The target was a phage head-tail adaptor from Paracoccaceae.

Target sequence: MIKADFYKPTITKGDYQEDILSWAHQFSSGVKTKTVTFKDILAAQQSVSDVSLLVYCRKNPNTMAIESNWQVELAGDRYEVNGIDANPSNRAEIILYCERVTP

Starting minibinder sequence: SEEEEEEEEEESEEREALRIELISLKKLFREKKRENRLRIRREIKEHGPEGASELIRRYNRIFREEVGKILRQMLKVLDKLEQQ

Co-folded model of the target and the binder:
Amino acid sequence: MIKADFYKPTITKGDYQEDILSWAHQFSSGVKTKTVTFKDILAAQQSVSDVSLLVYCRKNPNTMAIESNWQVELAGDRYEVNGIDANPSNRAEIILYCERVTP
Amino acid sequence: SEEEEEEEEEESEEREALRIELISLKKLFREKKRENRLRIRREIKEHGPEGASELIRRYNRIFREEVGKILRQMLKVLDKLEQQ
Repeated sequence: MIKADFYKPTITKGDYQEDILSWAHQFSSGVKTKTVTFKDILAAQQSVSDVSLLVYCRKNPNTMAIESNWQVELAGDRYEVNGIDANPSNRAEIILYCERVTP
Repeated sequence: SEEEEEEEEEESEEREALRIELISLKKLFREKKRENRLRIRREIKEHGPEGASELIRRYNRIFREEVGKILRQMLKVLDKLEQQ
């Protein structure tokens, strides 16, 4: 289990009434992760910033609120939540498919 | 032996086909996410963020269901790759 921090995208108004995207921390949770690995060297070089991760979370009111386009921070890296499987074979968990965000 | 060589070739071909399927599923994830972002942006432009809110919720629900199916298929492919 590693600590993960979850962030929801929020739109606020700037000083000139423009829309500003910011990331609001929602909760922390312990998670398990599994790296999705491609063994094609050319694909890996073309996707250096495209590290994919499966994140396994326990079901609770906090994790059930996660949506695609949220971000999760774990182990010093930031990931975008792309896919959510709320009904995996282990019904006590949800599975997130995440891709690393380039700094 | 010739039989062992044929089995190794079949396993290698199956493993390569699984990797190709995994890459295709990843591309499909990205395509579906892009499509959802574009249709939401279009509705916000036409109706404003509050005017489009119900359609945005509907589109996000449809998107979540679609990518959930893709993710479940991806998990099956990953399980097969780990067993080889």

All structures and binding effects described here were predicted by computation, and none was measured.

The first mutant changed the binder's first helix: E to I at position 16, I to L at 23 and F to M at 29. E16 had no lasting partner, I23 lay against target F38, and F29 covered target G83 and Y97. With these mutations, predicted affinity rose sharply. I16 met target I41, L23 stayed on F38, and M29 added target N82 to its predecessor's partners. A new hydrophobic pairing and a more pliable side chain may both have helped. This became the parent sequence.

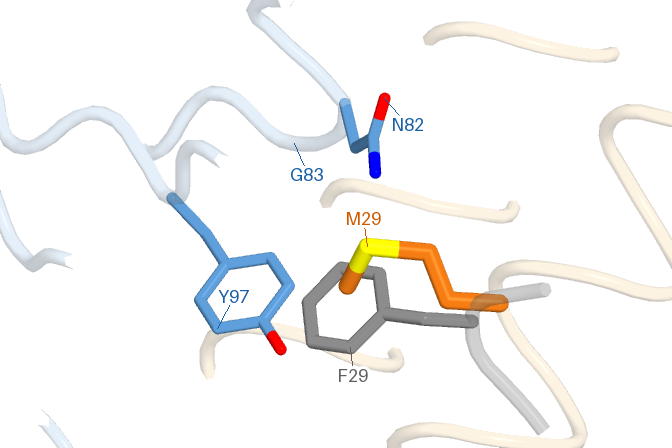
F to M at binder position 29 beside target N82, G83 and Y97, with the old side chain gray, the new one orange and target residues blue. Here and below, any dashes link polar atoms that lie close in one sampled model; the description keeps to bonds found in a majority of the models.

Next came K to F at position 26 and K to R at 33. Binder K26 had touched target F38 and paired with D50, while K33 bonded to target E80 and N82. The mutant showed greatly reduced predicted binding. R33 kept those bonds, and F26 reached target Y97 and E99 but could form no salt bridge with D50. Placing a nonpolar ring among acidic groups was the likelier fault.

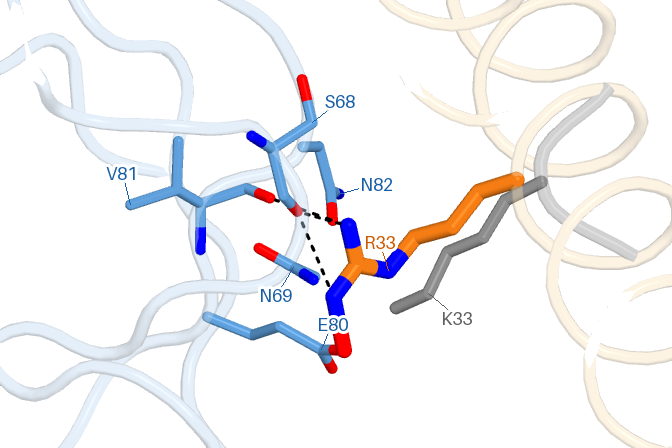
K to R at position 33, with target E80, V81 and N82.

The parent sequence then received R to Y at position 19 and, in the second helix, L to I at 75. R19 had rested against target K39, and L75 against target L54 and I95. Predicted affinity turned out higher, and both mutations were retained. Y19 touched target K39 and L42, plausibly relieving repulsion between positive charges. I75 kept only I95, while binder L78 took up L54.

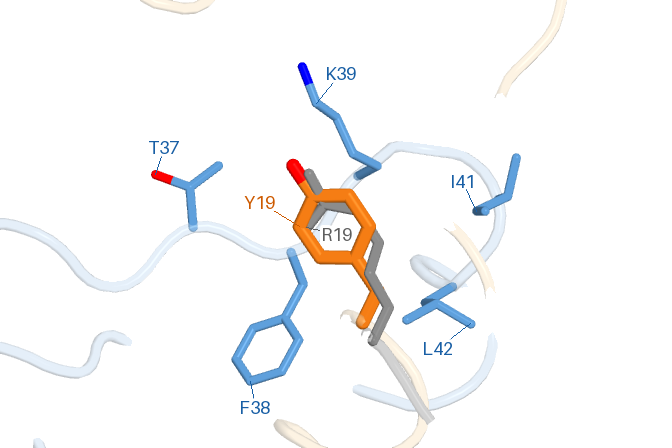
R to Y at position 19, with target K39 and L42.

Another mutant combined I to L at position 20, F to V at 63, V to F at 67 and L to I at 71. I20 had grazed target L42, F63 met S68, V67 met G83, and L71 lay across I84, D85 and Y97. Benchmarked against the parent sequence, it ranked lower for predicted binding. L20 and V63 had no steady partners, and F67 gained none, although I71 added target G83 and I95. The lost contacts, or a bulky ring against the glycine, may have been responsible.

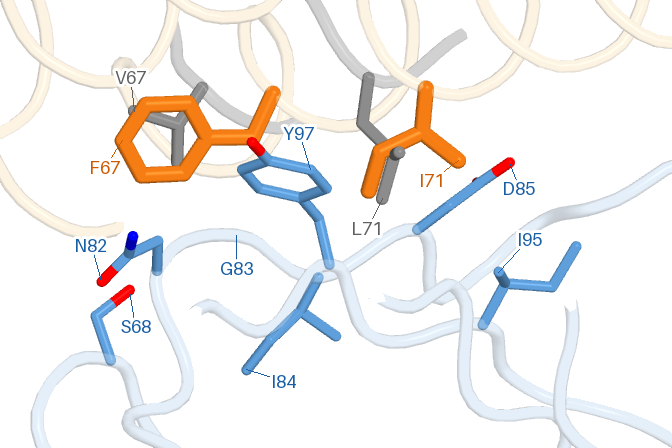
L to I at position 71 and V to F at 67, with target G83, I84, D85, I95 and Y97.

R to Q at position 15 was paired with M to Y at 29. R15 had stood near the like charge of target K39, and M29 had fitted against target N82, G83 and Y97. These mutations were predicted to leave the binder far less able to bind, and the model could not place it reliably. Removing a repulsion should have been benign, so suspicion fell on the rigid, hydroxyl-bearing ring of Y29.

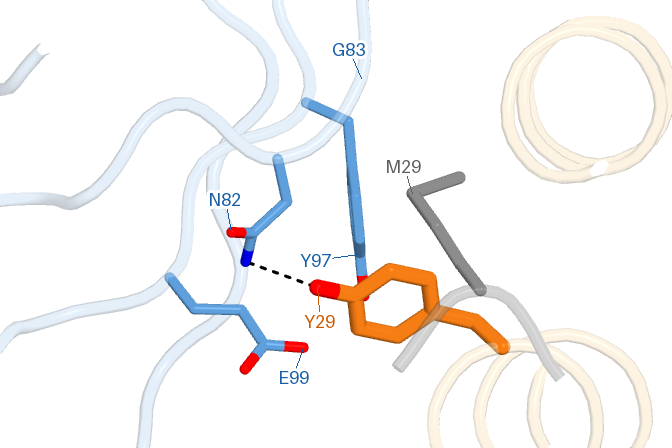
M to Y at position 29, with target N82, G83 and Y97.

The following mutations were K to Y at position 26 and E to Y at 82. These binder residues had formed salt bridges with target D50 and K34, respectively. The predicted effect on binding was strongly detrimental. Y26 touched target F38, V48 and Y97 and hydrogen-bonded to E99, while Y82 lay against K34 and bonded to the T37 backbone. These neutral contacts apparently could not replace the two charge pairs.

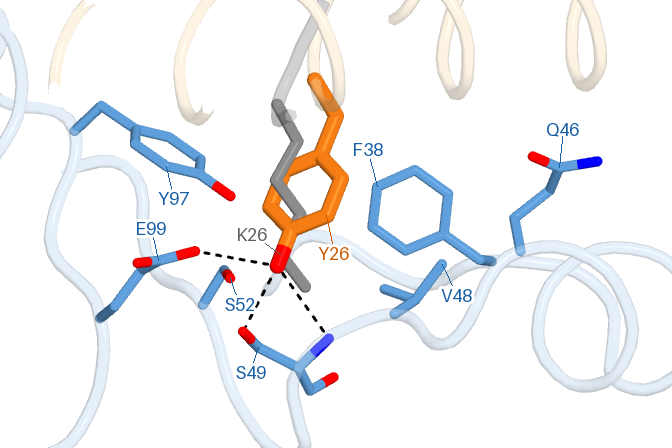
K to Y at position 26, with target F38, V48, Y97 and E99.

A broader mutant carried E to Q at position 11, Y to A at 19, K to S at 33 and L to W at 71. E11 had touched target I41, Y19 met K39 and L42, K33 bonded to S68, E80, V81 and N82, and L71 covered I84, D85 and Y97. With these mutations, computed affinity fell steeply, and no dependable binding arrangement emerged. Shortening two contacting side chains while forcing a large ring into the central patch offered several possible causes.

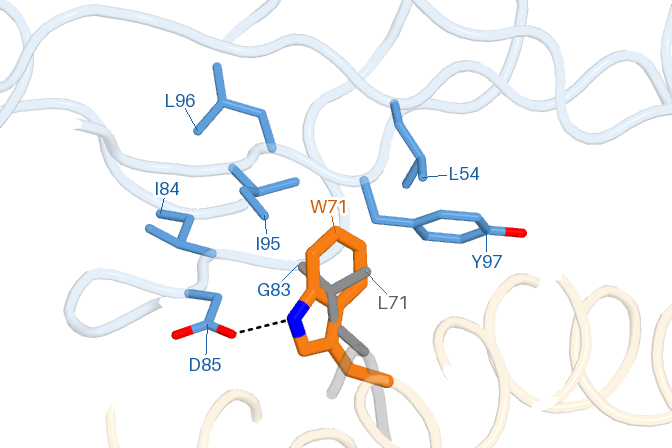
L to W at position 71, with target I84, D85, I95 and Y97.

Next were K to Q at position 27, which had no regular partner, and F to H at 63, which had leaned on target S68. The mutant showed improved predicted binding and became the parent sequence. Q27 remained unengaged and H63 only brushed S68, so the contacts did not explain the gain. A more polar ring may simply have suited the serine's surroundings.

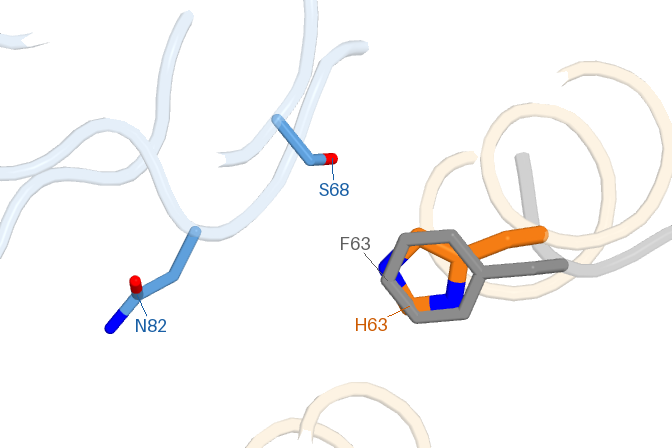
F to H at position 63, with target S68 and N82.

L to S at position 22 came with V to M at 67. Binder L22 had rested on target F38, and V67 on target G83. Predicted affinity turned out lower. S22 still met F38 but offered it little hydrophobic surface, and M67 left G83 and merely skimmed target N82. Both larger replacements at 67 had now appeared in poorer mutants, suggesting that compact valine suited the glycine.

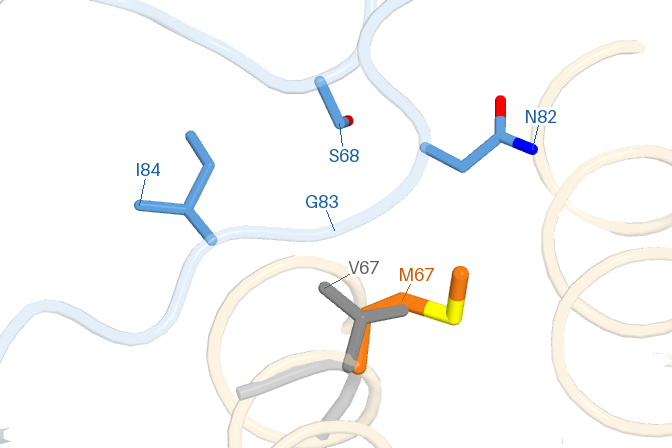
V to M at position 67, with target N82 and G83.

The next mutant had K to R at position 26, L to N at 71 and R to M at 72. K26 had engaged target F38 and D50, L71 covered I84, D85, I95 and Y97, and R72 paired with D85. It ranked far below the parent sequence for predicted binding. The binder settled in a different position, with N71 and M72 detached and R26 only glancing off target N82. Losing a hydrophobic anchor and its neighboring salt bridge probably mattered more than the conservative change at 26.

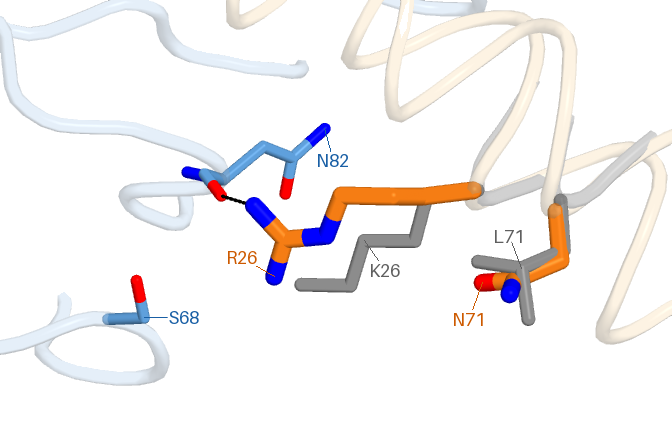
L to N at position 71 and K to R at 26 near target S68 and N82, with the old binder laid onto the new pose.

K to E at position 76 was combined with E to D at 82. K76 had no consistent target contact, and E82 paired with target K34. These mutations were expected to leave the binder about as able to bind, and the parent sequence was kept. E76 stayed free and D82 preserved the salt bridge, suggesting that charge counted for more than length at 82.

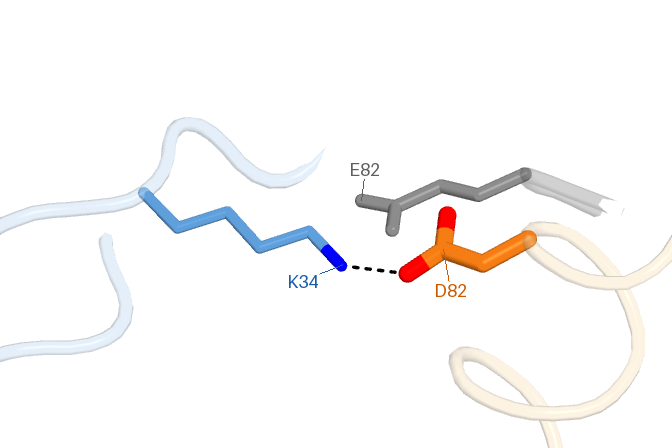
E to D at position 82, with target K34.

L to F was then introduced at both positions 22 and 71. L22 had adjoined target F38, and L71 the patch around target I84 and Y97. The modelled effect on binding was highly unfavorable. F22 added target V36, and F71 spread to L54, G83 and L96, but binder K26 lost target F38 and binder I75 lost target I95. The rings seemed to win contacts by crowding their neighbors.

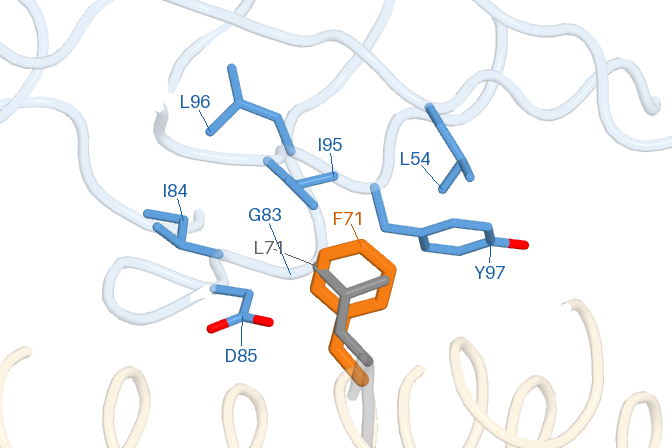
L to F at position 71, with target L54, I84, I95, L96 and Y97.

Four mutations followed: L to Q at position 23, K to R at 26, R to H at 30 and L to K at 71. L23 had lightly touched target F38 and L42, K26 met F38 and D50, R30 bridged D50 and E99, and L71 filled the central patch. With this set, predicted affinity dropped sharply, and the binder's placement became uncertain. Burying a charge at 71 and giving up the charge at 30 were both plausible causes.

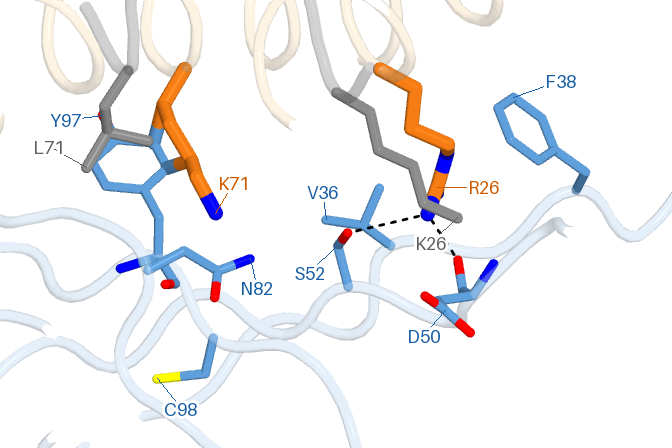
K to R at position 26 and L to K at 71, with target F38, D50 and Y97.

Another mutant took Y to D at position 19, R to H at 64 and L to Y at 78. Y19 had contacted target K39 and I41, R64 lay against I84, and L78 against V36. It showed much weaker predicted binding. D19 and Y78 hydrogen-bonded to the target backbone at K39 and T35, respectively, while H64 left I84 and scarcely reached E67 and S68. A carboxylate beside target F38 and L42 may have been costly to shield from water, though no mutation was isolated.

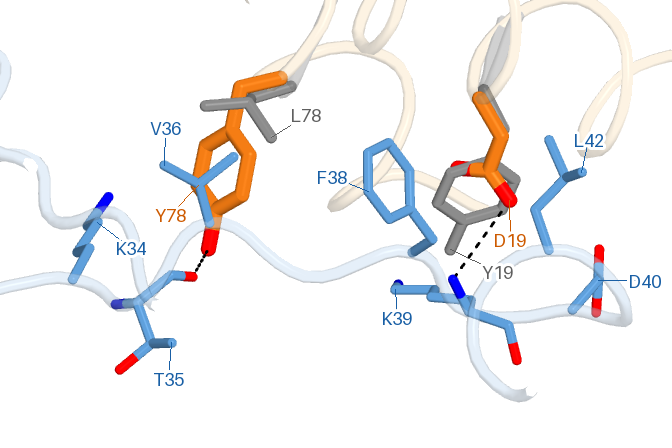
Y to D at position 19 and L to Y at 78, with target T35, V36, F38, K39 and L42.

M to K at position 29 was tried with E to G at 82. M29 had touched target N82 and Y97, and binder E82 had paired with target K34. Predicted affinity turned out far lower, with no trustworthy complex. Lysine presumably brought charge to a site that preferred a nonpolar group, while glycine removed a salt bridge and could have frayed the helix end.

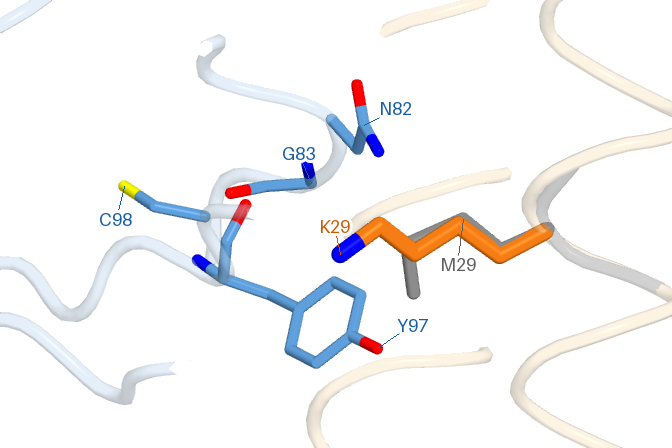
M to K at position 29 near target N82, G83 and Y97, with the mutant laid onto the earlier design's pose.

The next set was K to R at position 26, K to Y at 33, N to H at 60 and L to I at 71. K26 had met target F38 and D50, K33 bonded to E80 and N82, N60 grazed E67, and L71 covered I84, D85, I95 and Y97. Against the parent sequence, the mutant ranked higher for predicted binding and replaced it. R26 preserved the lysine's contacts, H60 settled against target E67, and I71 added G83. Y33 spread over target S68, N69, E80 and N82 and hydrogen-bonded to E80, plausibly combining coverage with polar recognition. R26 and I71 had each appeared in poorer mutants, so those setbacks may have come from the accompanying mutations.

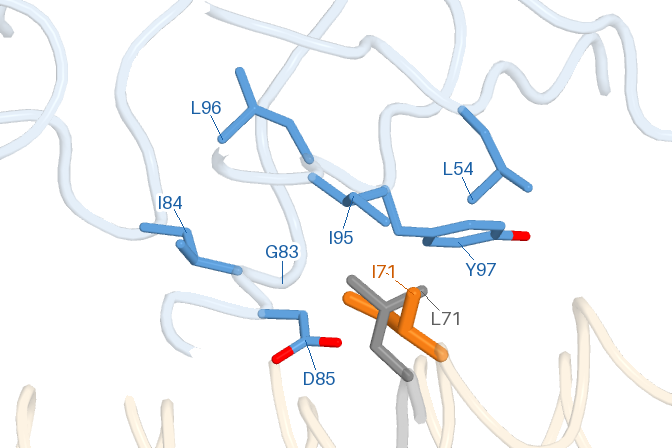
L to I at position 71, with target G83, I84, D85, I95 and Y97.

This parent sequence received Y to V at position 33, H to F at 60 and R to L at 72. Y33 had covered the surface around target E80 and N82, H60 met E67, and R72 paired with D85. The mutations were predicted to leave the binder much less able to bind. F60 added target N69, but V33 retained only N82, and L72 lost contact altogether. The missing hydrogen bond to E80 and salt bridge to D85 probably outweighed the added contact.

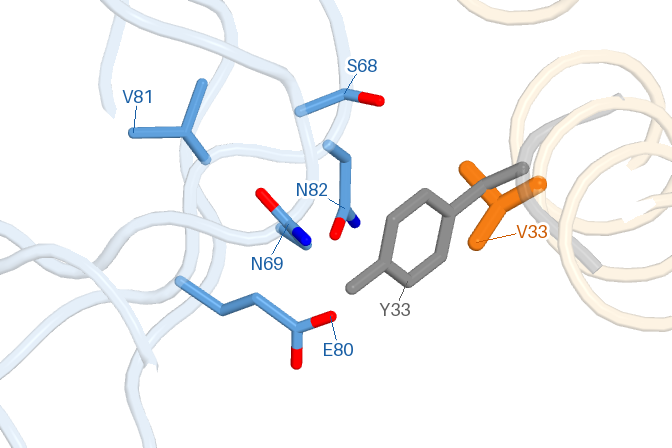
Y to V at position 33, with target S68, N69, E80 and N82.

The best design was therefore the mutant that introduced R26, Y33, H60 and I71, which also inherited I16, Y19, L23, Q27, M29, H63 and I75. It was predicted to bind far better than the starting sequence, with a confidently modelled interface.

Final sequence: SEEEEEEEEEESEERIALYIELLSLRQLMREKYRENRLRIRREIKEHGPEGASELIRRYHRIHREEVGKIIRQMIKVLDKLEQQ

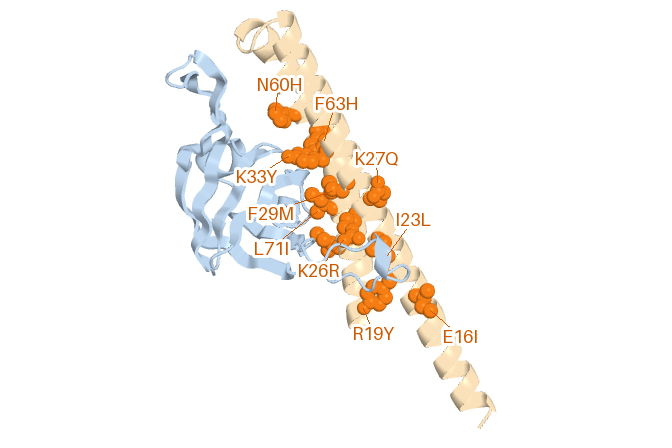
The final complex, with the target pale blue, the binder pale orange and side chains that differ from the start as orange spheres.

Since mutations always came in groups, the preferences of single positions remained inferences. The predictions favored a center of moderately sized nonpolar binder residues: isoleucine or leucine at 71 over target I84, I95 and Y97, valine at 67 against G83, and methionine at 29 beside N82 and Y97. Binder L22, L23 and L78 extended this surface across target V36 and F38, while I16 and Y19 met target I41 and K39.

Around that center, the predictions favored complementary charges: binder arginine or lysine at 26 for target D50, arginine at 30 for D50 and E99, arginine at 72 for D85, and an acid at 82 for K34. Rings able to hydrogen-bond, tyrosine at 33 and histidine at 63, suited the polar edge around target S68, E80 and N82. The predictions argued against aromatic residues at 26 or 71, polar or charged ones at 29 or 71, larger ones at 67, and small ones at 33. Extra contacts were generally not favored when they came at the cost of a salt bridge or a neighbor's fit.